# Designing a minibinder against an Hda lid domain-containing protein

The target is an Hda lid domain-containing protein from Hyphomicrobiales.

Target sequence: MASPHQQMSFELPPLSGMTREDFIVDEANRLAFEQITAWPQWPADTLVLAGPVGSGKTHLAAIHAQQSGALKFDCAKLPTPEELHEFGDRALIVENGHSANLDETRLFHMMNHVREFGSRLLITTRSWPESWSLELPDLKSRLRAAHPLELNEPGDTLLRQVLVKLFADRQLSVDAKVLDYLLVRMERSLSEASRIVEQLDRLSLERSRPITRQLAAELF

Starting binder: SMSEEEKKEYLAIVQEHKEMHKEFIRKNGGKFSLEQLELPARSFVQVAKHWFKGKAPELEKLVEEFIKENPDITPEQVEEFFDEVYEKLKQ

Predicted structure:
């Protein structure tokens, strides 16, 4: 059954975890953020965004997609040449370029396509292309011309700001002493921050208790 | 240590990145301030650290020291950086 209504909204855009306004700029990510959001004025047709798990790659890709209207693809399901042609000058995103499932021939065609049509390609990856064990020489050559961007492991200042924001998004009151406790013990990744906040939200509800150091200690 | 084949590959990569940066400056130098051009210059230099990690410790250290010593990197310094990396890699 089709939805009977879409509410026409005069409301502020809904908060998501992946908007530009949700992104906290810090030295770990400033270069990548500023370069990507300068679209379409990029130093090359293709940018390669490399960083460890939890560094914000998917968030930056989402910001870029919202800004540019880019189509997003998993590296194992890249578009055919016919689909590429129909996309014209649309911006394109390929996530997880380091994956062993990468379709090298289709990625090569995508890189040629964006150059031909004057559009842009963003590739996210955990490791640099020289480590991908590529077999296709033409793709290796194209990737040498891609512009590199690096995301670094988040520092304590960034992680604290992210925790504060994640708790606030859930309308949870958390004392500064609890934040300090978490920062000392947590793994240094943005995804770990998300996991911790989700778990504490669940525990607080289950135990009918506020989020205190004692409750936080149960995670460690 | 790098093989001769790896050295040839990275010599080409270094030269291509030098040319990419020069082309970026040519296309955009009149449109952006020097401060705005510094950010892409830093990204061109920072990736070189990963090329040599675990393979060429002297070059890895050279890249790290260059980044640390040049917080306000200029386009001219990027060219000098790639020239220095190229010559040391060739040795």
């Amino acid at each position: 059954m089709a939805s009977p209504h879409q509410q026409m909204s005069f409301e502020l855009p809904p908060l998501s975890g992946m908007t530009r306004e949700d992104f906290i700029v810090d030295e770990a990510n400033r270069l990548a953020f500023e370069q990507i959001t300068a679209w379409p004025q990029w130093p090359a047709d293709t940018l390669v965004l490399a960083g460890p798990v939890g560094s914000g790659k998917t968030h930056l890709a989402a910001i870029h997609a919202q800004q540019s209207g880019a189509l997003k693809f998993d590296c194992a399901k890249l578009p055919t040449p016919e689909e590429l042609h129909e996309f014209g000058d649309r911006a394109l995103i390929v996530e997880n370029g380091h994956s062993a499932n990468l379709d090298e021939t289709r990625l090569f065609h995508m890189m040629n396509h964006v150059r031909e049509f004057g559009s842009r390609l963003l590739i996210t990856t955990r490791s640099w292309p020289e480590s991908w064990s590529l077999e296709l020489p033409d793709l290796k050559s194209r990737l040498r011309a891609a512009h590199p961007l690096e995301l670094n492991e988040p520092g304590d200042t960034l992680l604290r700001q992210v925790l504060v924001k994640l708790f606030a998004d859930r309308q949870l009151s958390v004392d500064a002493k609890v934040l300090d406790y978490l920062l000392v013990r947590m793994e240094r990744s943005l995804s770990e921050a998300s996991r911790i906040v989700e778990q504490l939200d669940r525990l607080s509800l289950e135990r009918s208790r506020p989020i205190t150091r004692q409750l936080a200690a149960e995670l460690f | 240590s790098m093989s001769e084949e790896e050295k040839k590959e990275y010599l080409a990569i270094v030269q291509e990145h030098k040319e990419m940066h020069k082309e970026f400056i040519r296309k955009n130098g009149g449109k952006f301030s020097l401060e705005q051009l510094e950010l892409p210059a830093r990204s061109f230099v920072q990736v070189a650290k990963h090329w040599f990690k675990g393979k060429a410790p002297e070059l890895e250290k050279l890249v790290e020291e260059f980044i640390k010593e040049n917080p306000d990197i200029t386009p001219e310094q990027v060219e000098e950086f790639f020239d220095e990396v190229y010559e040391k890699l060739k040795q």

Every structure and binding effect described here is predicted by computation rather than measured.

## Design 1: Q77D

How is Q77D predicted to affect complex formation? It leaves it essentially unaffected. Neither glutamine nor aspartate at this position in the binder's fourth helix keeps contact with the target, so the added charge has no evident partner. The starting binder remains the parent.

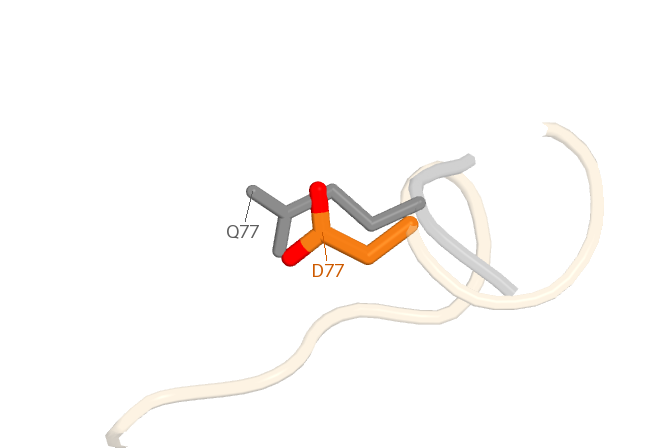
Q77D, with the old binder overlaid on the new pose and no target residue near enough to draw; close-ups show old side chains in gray, new ones in orange and target residues in blue. In every panel, a dashed line is a polar contact in that particular model; the text goes by what most predictions agree on, which may be fewer bonds.

## Design 2: L39F

With L39F, would the modelled complex be more or less stable? Less stable. Leu39, in the binder's second helix, rests against the target's Leu31 and Glu34. With phenylalanine, the binder cannot be placed reliably, so any explanation is tentative: the large, nonpolar ring may fit poorly here. Leucine stays.

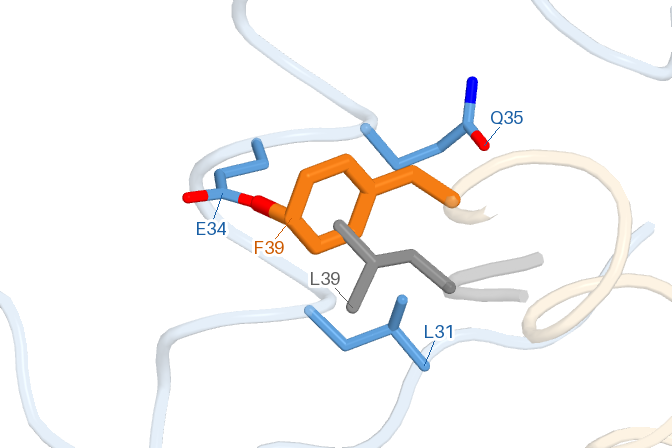
L39F with target Leu31, Glu34 and Gln35.

## Design 3: Q46N

Is predicted binding stronger or weaker with Q46N? Neither; it is about equal. Gln46, in the second helix, only grazes the target's Leu31 and Glu150, and the shorter asparagine makes no lasting contact. Binder Ser43 meanwhile trades contact with target Leu31 for a hydrogen bond to target Gln35. The parent is unchanged.

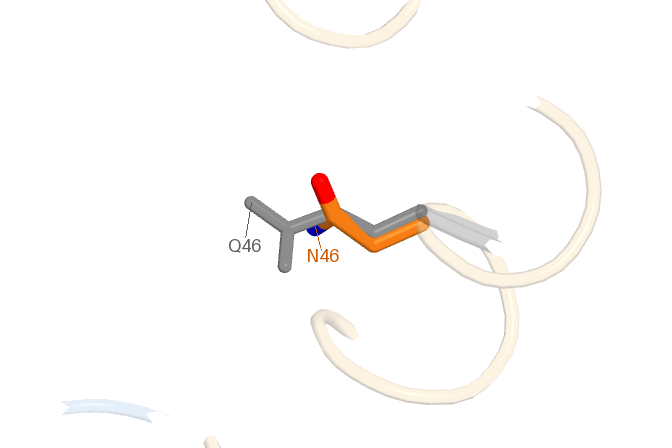
Q46N, with the old binder overlaid on the new pose and no target residue near enough to draw.

## Design 4: R42E

Should R42E count as a gain-of-binding mutation? Yes, it is predicted to gain binding. Arg42, in the second helix, merely brushes target Leu31, whereas glutamate lies against it and forms a salt bridge with target Arg30. Removing a positive charge near that arginine plausibly helps.

Binder Leu39 and Ser43 lose contact with Leu31, but the Ser43 backbone gains a hydrogen bond to target His147, and binder Lys53 pairs with target Glu150. This design becomes the parent.

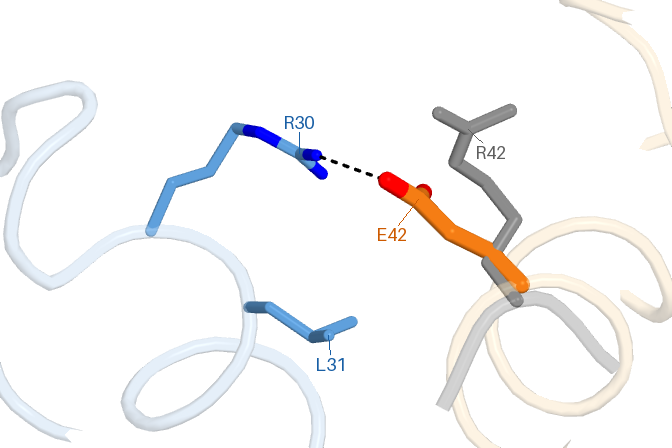
R42E with target Arg30 and Leu31, the old binder overlaid on the new pose.

## Design 5: M20R

Does M20R improve predicted binding? No, it makes it worse. Met20, in the first helix, covers the target's Ala44 and Ala145. Arginine keeps only Ala145, adding a hydrogen bond to its backbone. That bond may not repay the cost of bringing a positive charge onto a nonpolar patch near target Arg144. Methionine stays.

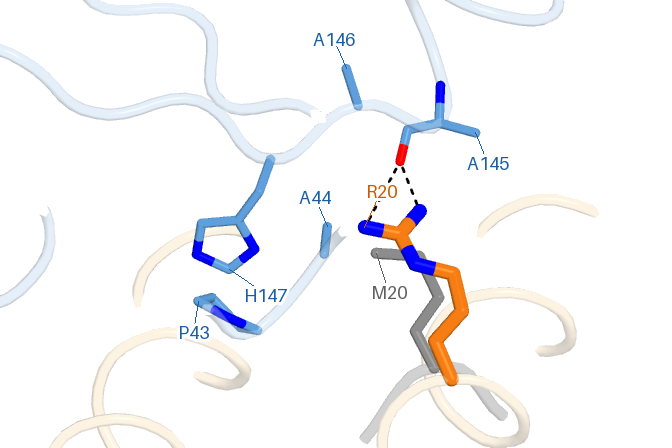
M20R with target Pro43, Ala44, Ala145, Ala146 and His147.

## Design 6: I13Q

What should I13Q do to complex formation? It is predicted to disfavour it. Ile13, in the first helix, leans on target Arg144, whose long carbon stem can offer a nonpolar surface. Glutamine loses this contact, and the hydrogen bond from binder His50 to target Glu130 also disappears. The position seems to suit a hydrophobic residue, and isoleucine is retained.

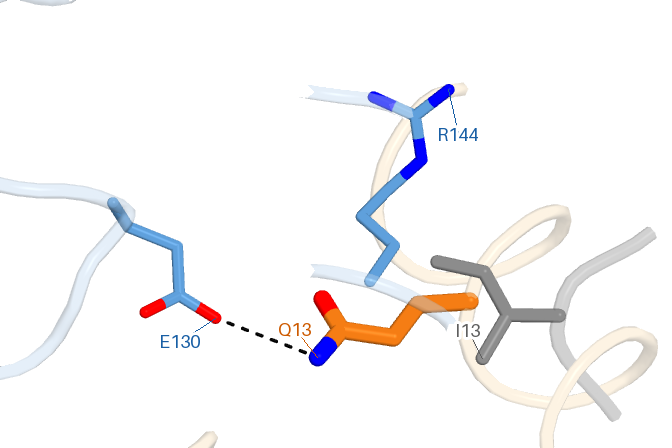
I13Q with target Glu130 and Arg144.

## Design 7: V47T

Would V47T make the complex more or less stable? It is predicted to be about equally stable. Val47, in the second helix, meets target His147 and Pro148. Threonine keeps only Pro148, and binder Ser43 loses its backbone hydrogen bond to His147. Threonine's valine-like shape may explain the tolerance. The parent stands.

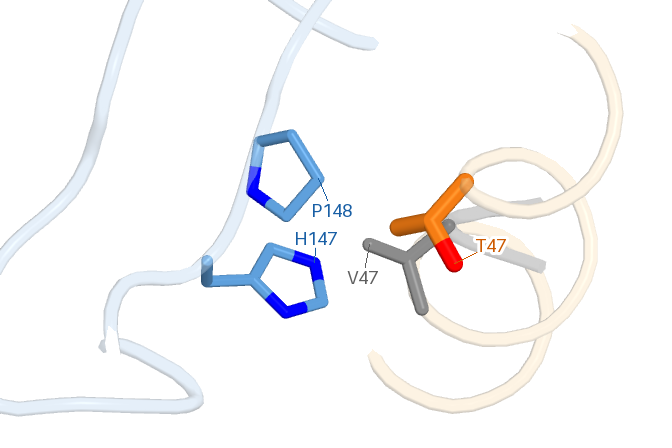
V47T with target His147 and Pro148.

## Design 8: L39I

Stronger or weaker: which describes the computed binding of L39I? Neither. In this parent, Leu39 sits against target Glu34 and Gln35, and the similarly sized isoleucine does likewise. Binder Ser43 regains target Leu31, while binder Lys53 loses its salt bridge to target Glu150. The mutation is not kept.

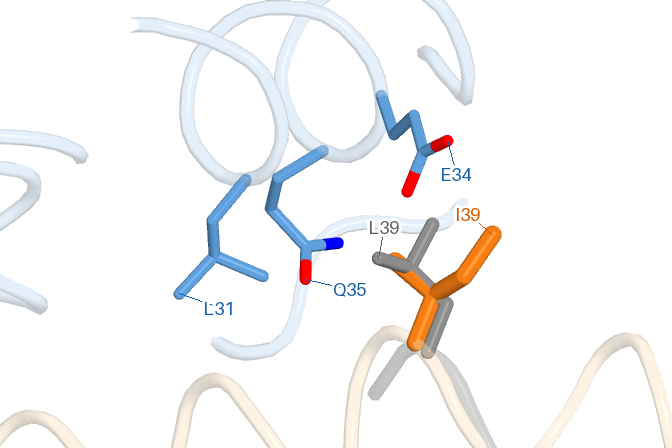
L39I with target Leu31, Glu34 and Gln35.

## Design 9: M20Q

Is M20Q a gain-of-binding mutation? No, its predicted effect is neutral. Glutamine exchanges methionine's packing against target Ala44 and Ala145 for a hydrogen bond to the Ala145 backbone, and binder Ser43 loses its backbone bond to target His147. Arginine also bonded to Ala145 yet fared worse, which points to its charge as a likely problem. Met20 remains.

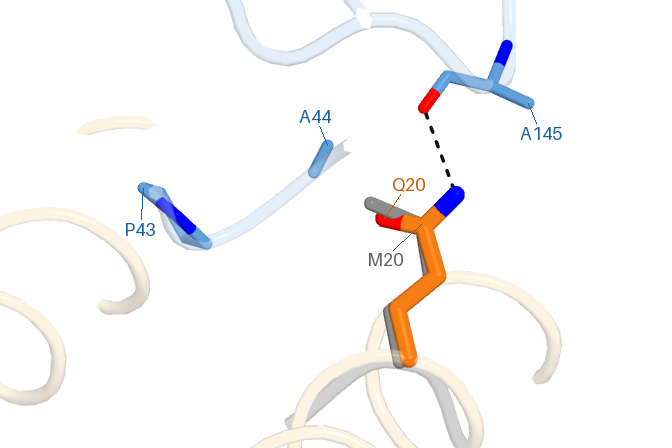
M20Q with target Pro43, Ala44 and Ala145.

## Design 10: P40A

Is P40A expected to improve binding? Yes. Pro40, in the second helix, makes only glancing contact with target Gln35, and alanine is similarly light on Gln35 and Pro43. The benefit may be indirect, since replacing proline frees the backbone to settle differently.

Binder Glu16 gains a salt bridge to target Arg144, and binder Gln36 reaches target Gln41. Binder Ser43 swaps one hydrogen bond to target His147 for packing, while binder Phe24 leaves target Trp42. The new parent is R42E/P40A.

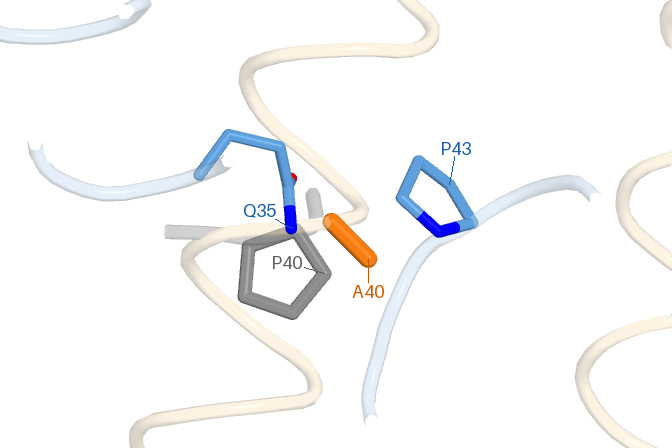
P40A with target Gln35 and Pro43.

## Design 11: S43R

How does complex formation respond to S43R? It is predicted to be strongly disfavoured. Ser43, in the second helix, hydrogen-bonds to target Gln35 and nestles against target His147, bonding to it through the backbone. The arginine design has no trustworthy modelled arrangement, but a space that suits serine probably cannot hold so long a side chain. Serine stays.

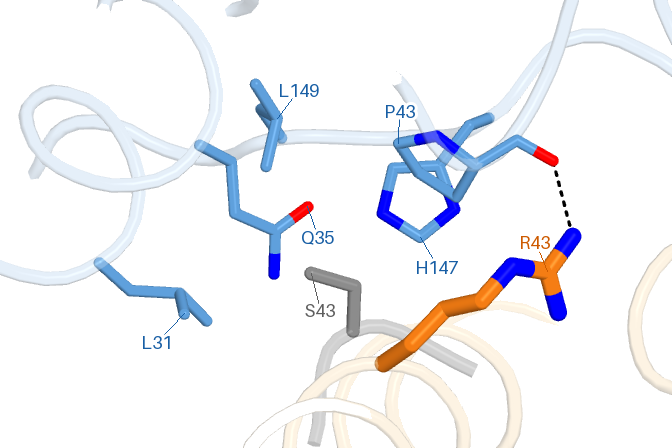
S43R with target Leu31, Gln35, Pro43, His147 and Leu149.

## Design 12: E16W

If E16W goes in, is the complex more or less stable? Much less stable, by prediction. Glu16, in the first helix, forms a salt bridge with target Arg144. Tryptophan lies against Arg144 and Ala145 but cannot balance the charge, and its bulk may crowd the site. The mutation is dropped.

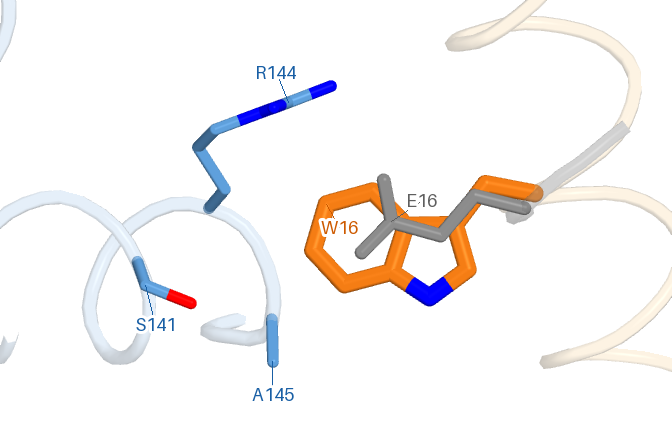
E16W with target Ser141, Arg144 and Ala145.

## Design 13: E84Q

Does E84Q give stronger or weaker predicted binding? Much stronger. Neither residue at this fourth-helix position holds a contact with the target, so local contacts do not explain the gain.

Elsewhere, binder Glu9 takes over from Glu16 in pairing with target Arg144, and binder His17 bonds to the Arg144 backbone and rests against target Ala145. Binder Gln36 loses target Gln41, and binder Ser43 stops packing against target His147. The parent is now R42E/P40A/E84Q.

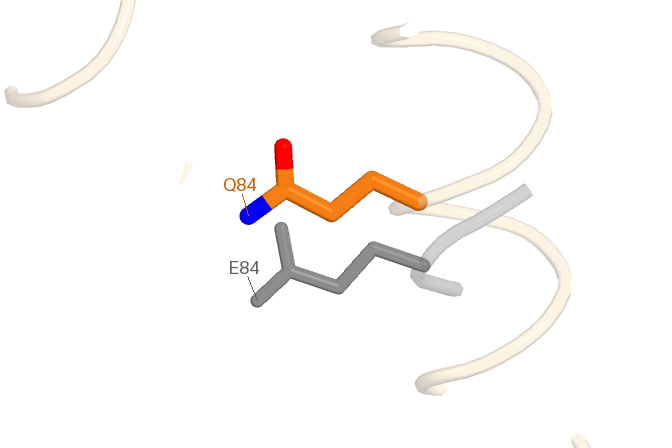
E84Q, with the old binder overlaid on the new pose and no target residue near enough to draw.

## Design 14: H21Y

Does H21Y qualify as a gain-of-binding mutation? No, it is predicted to lose binding. His21, in the first helix, sits against target Pro43. Tyrosine loses that contact and the binder moves, perhaps because the larger ring does not fit.

Binder Glu9, Ile13 and His17 lose their hold on target Arg144. Restored contacts from binder Glu16, Gln36 and Ser43 to target Arg144, Gln41 and His147, respectively, apparently do not compensate. Histidine stays.

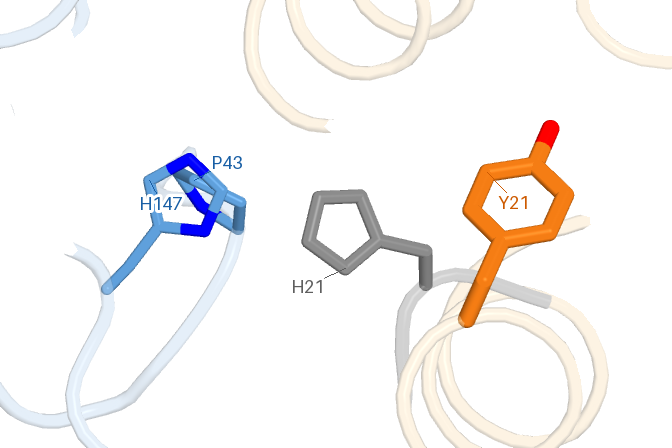
H21Y with target Pro43 and His147.

## Design 15: E42W

Does E42W improve computed binding? No, it is roughly neutral. Tryptophan keeps the contact with target Leu31, giving up both glutamate's salt bridge to target Arg30 and its unfavourable closeness to target Glu34. These changes may cancel, and the earlier gain may owe much to simply removing arginine. Glu42 is retained.

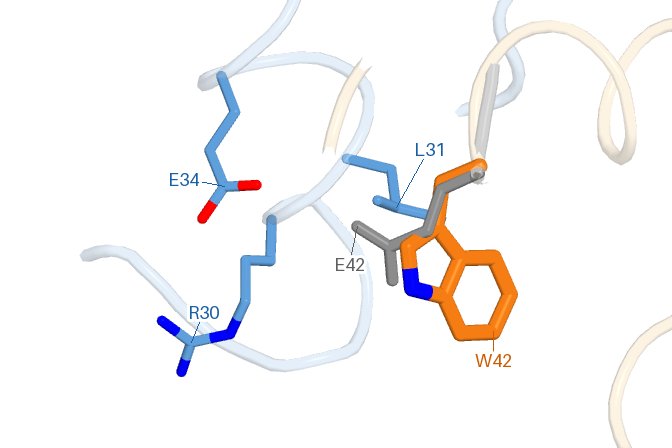
E42W with target Arg30, Leu31 and Glu34.

## Design 16: F32L

What is the predicted effect of F32L on complex formation? It is strongly disfavoured. Both side chains at this loop position touch target Gln41, but with leucine the first helix loosens: binder His17, His21 and Phe24 lose contacts with target Arg144, Pro43 and Gln41, respectively.

Binder Phe44 and Val47 gain target His147, and Phe44 also gains Pro43, to little avail. The aromatic ring may brace the interface, and Phe32 stays.

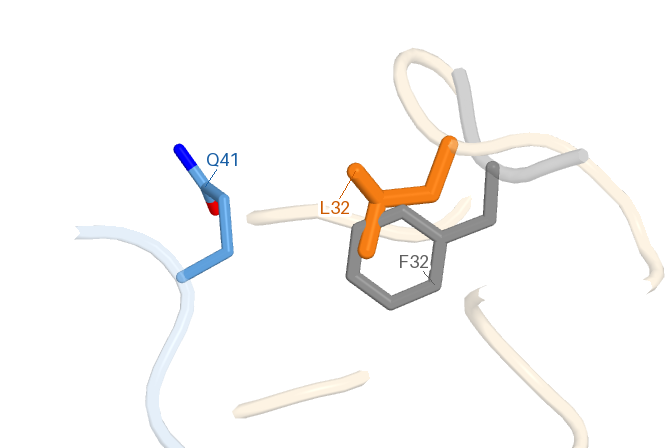
F32L with target Gln41.

## Design 17: M20W

Would the modelled complex be more or less stable with M20W? About equally stable. Methionine and tryptophan both lie against target Ala145, so the extra bulk brings no new partner. Its tolerance suggests again that arginine's problem was charge rather than size. The parent is unchanged.

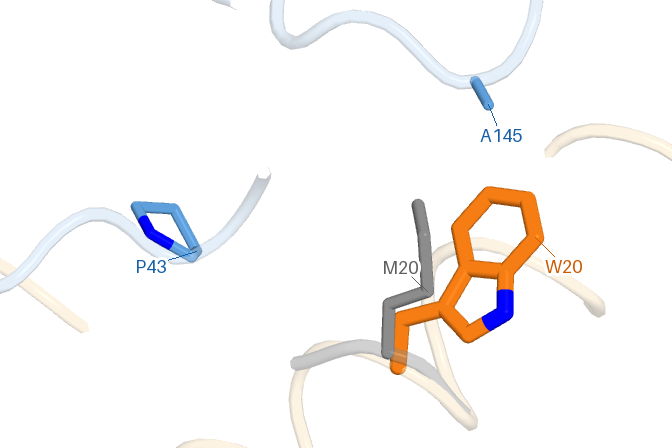
M20W with target Pro43 and Ala145.

## Design 18: L39H

Is binding expected to be stronger or weaker with L39H? Neither. Histidine preserves leucine's contact with target Glu34 and adds a hydrogen bond to it, while binder Ser43 regains a bond to target His147. Possibly offsetting this, binder Glu35 approaches the like-charged Glu34, and binder Phe32 loses target Gln41. Leucine is kept.

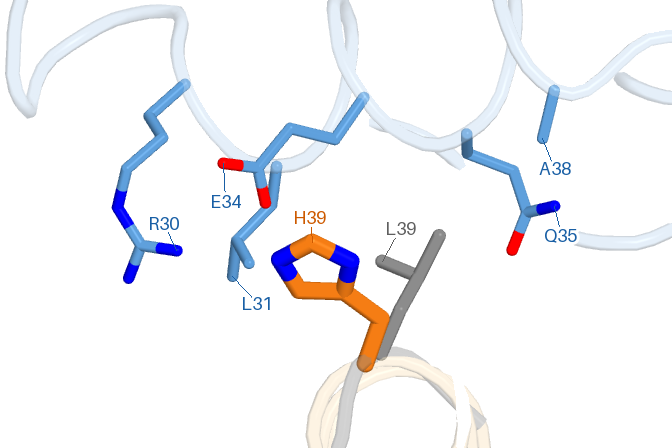
L39H with target Arg30, Leu31, Glu34, Gln35 and Ala38.

## What this target wants from a binder

The best design is R42E/P40A/E84Q, with a confidently modelled interface and far better predicted binding than the start.

Final binder: SMSEEEKKEYLAIVQEHKEMHKEFIRKNGGKFSLEQLELAAESFVQVAKHWFKGKAPELEKLVEEFIKENPDITPEQVEEFFDQVYEKLKQ

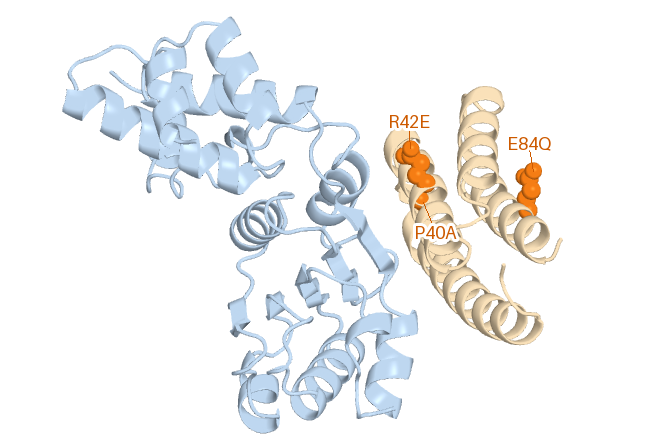
The final complex, with the target pale blue, the binder pale orange and side chains that differ from the start as orange spheres.

Along the binder's first helix, the predictions favour surrounding target Arg144 with an acidic partner (Glu9), a hydrophobic neighbour (Ile13) and a hydrogen bond to its backbone (His17). Position 16 does much better with glutamate than tryptophan, and position 20 accepts the uncharged residues tried. Binder His21, Phe24 and Phe32 cover the target's Gln41–Pro43 loop, with histidine preferred to tyrosine at 21 and phenylalanine to leucine at 32.

On the second helix, they favour leucine, isoleucine or histidine at 39, alanine over proline at 40, glutamate or tryptophan at 42, and a small serine at 43. Binder Val47, His50 and Trp51 extend the interface across target Pro148, Trp128, Glu130 and Arg144, though of these only position 47 was varied. Away from the interface, Gln84 is strongly favoured for reasons that remain unclear.

The predictions argue against arginine at binder positions 20, 42 and 43, bulky aromatics at 16 and 21, phenylalanine at 39 and glutamine at 13.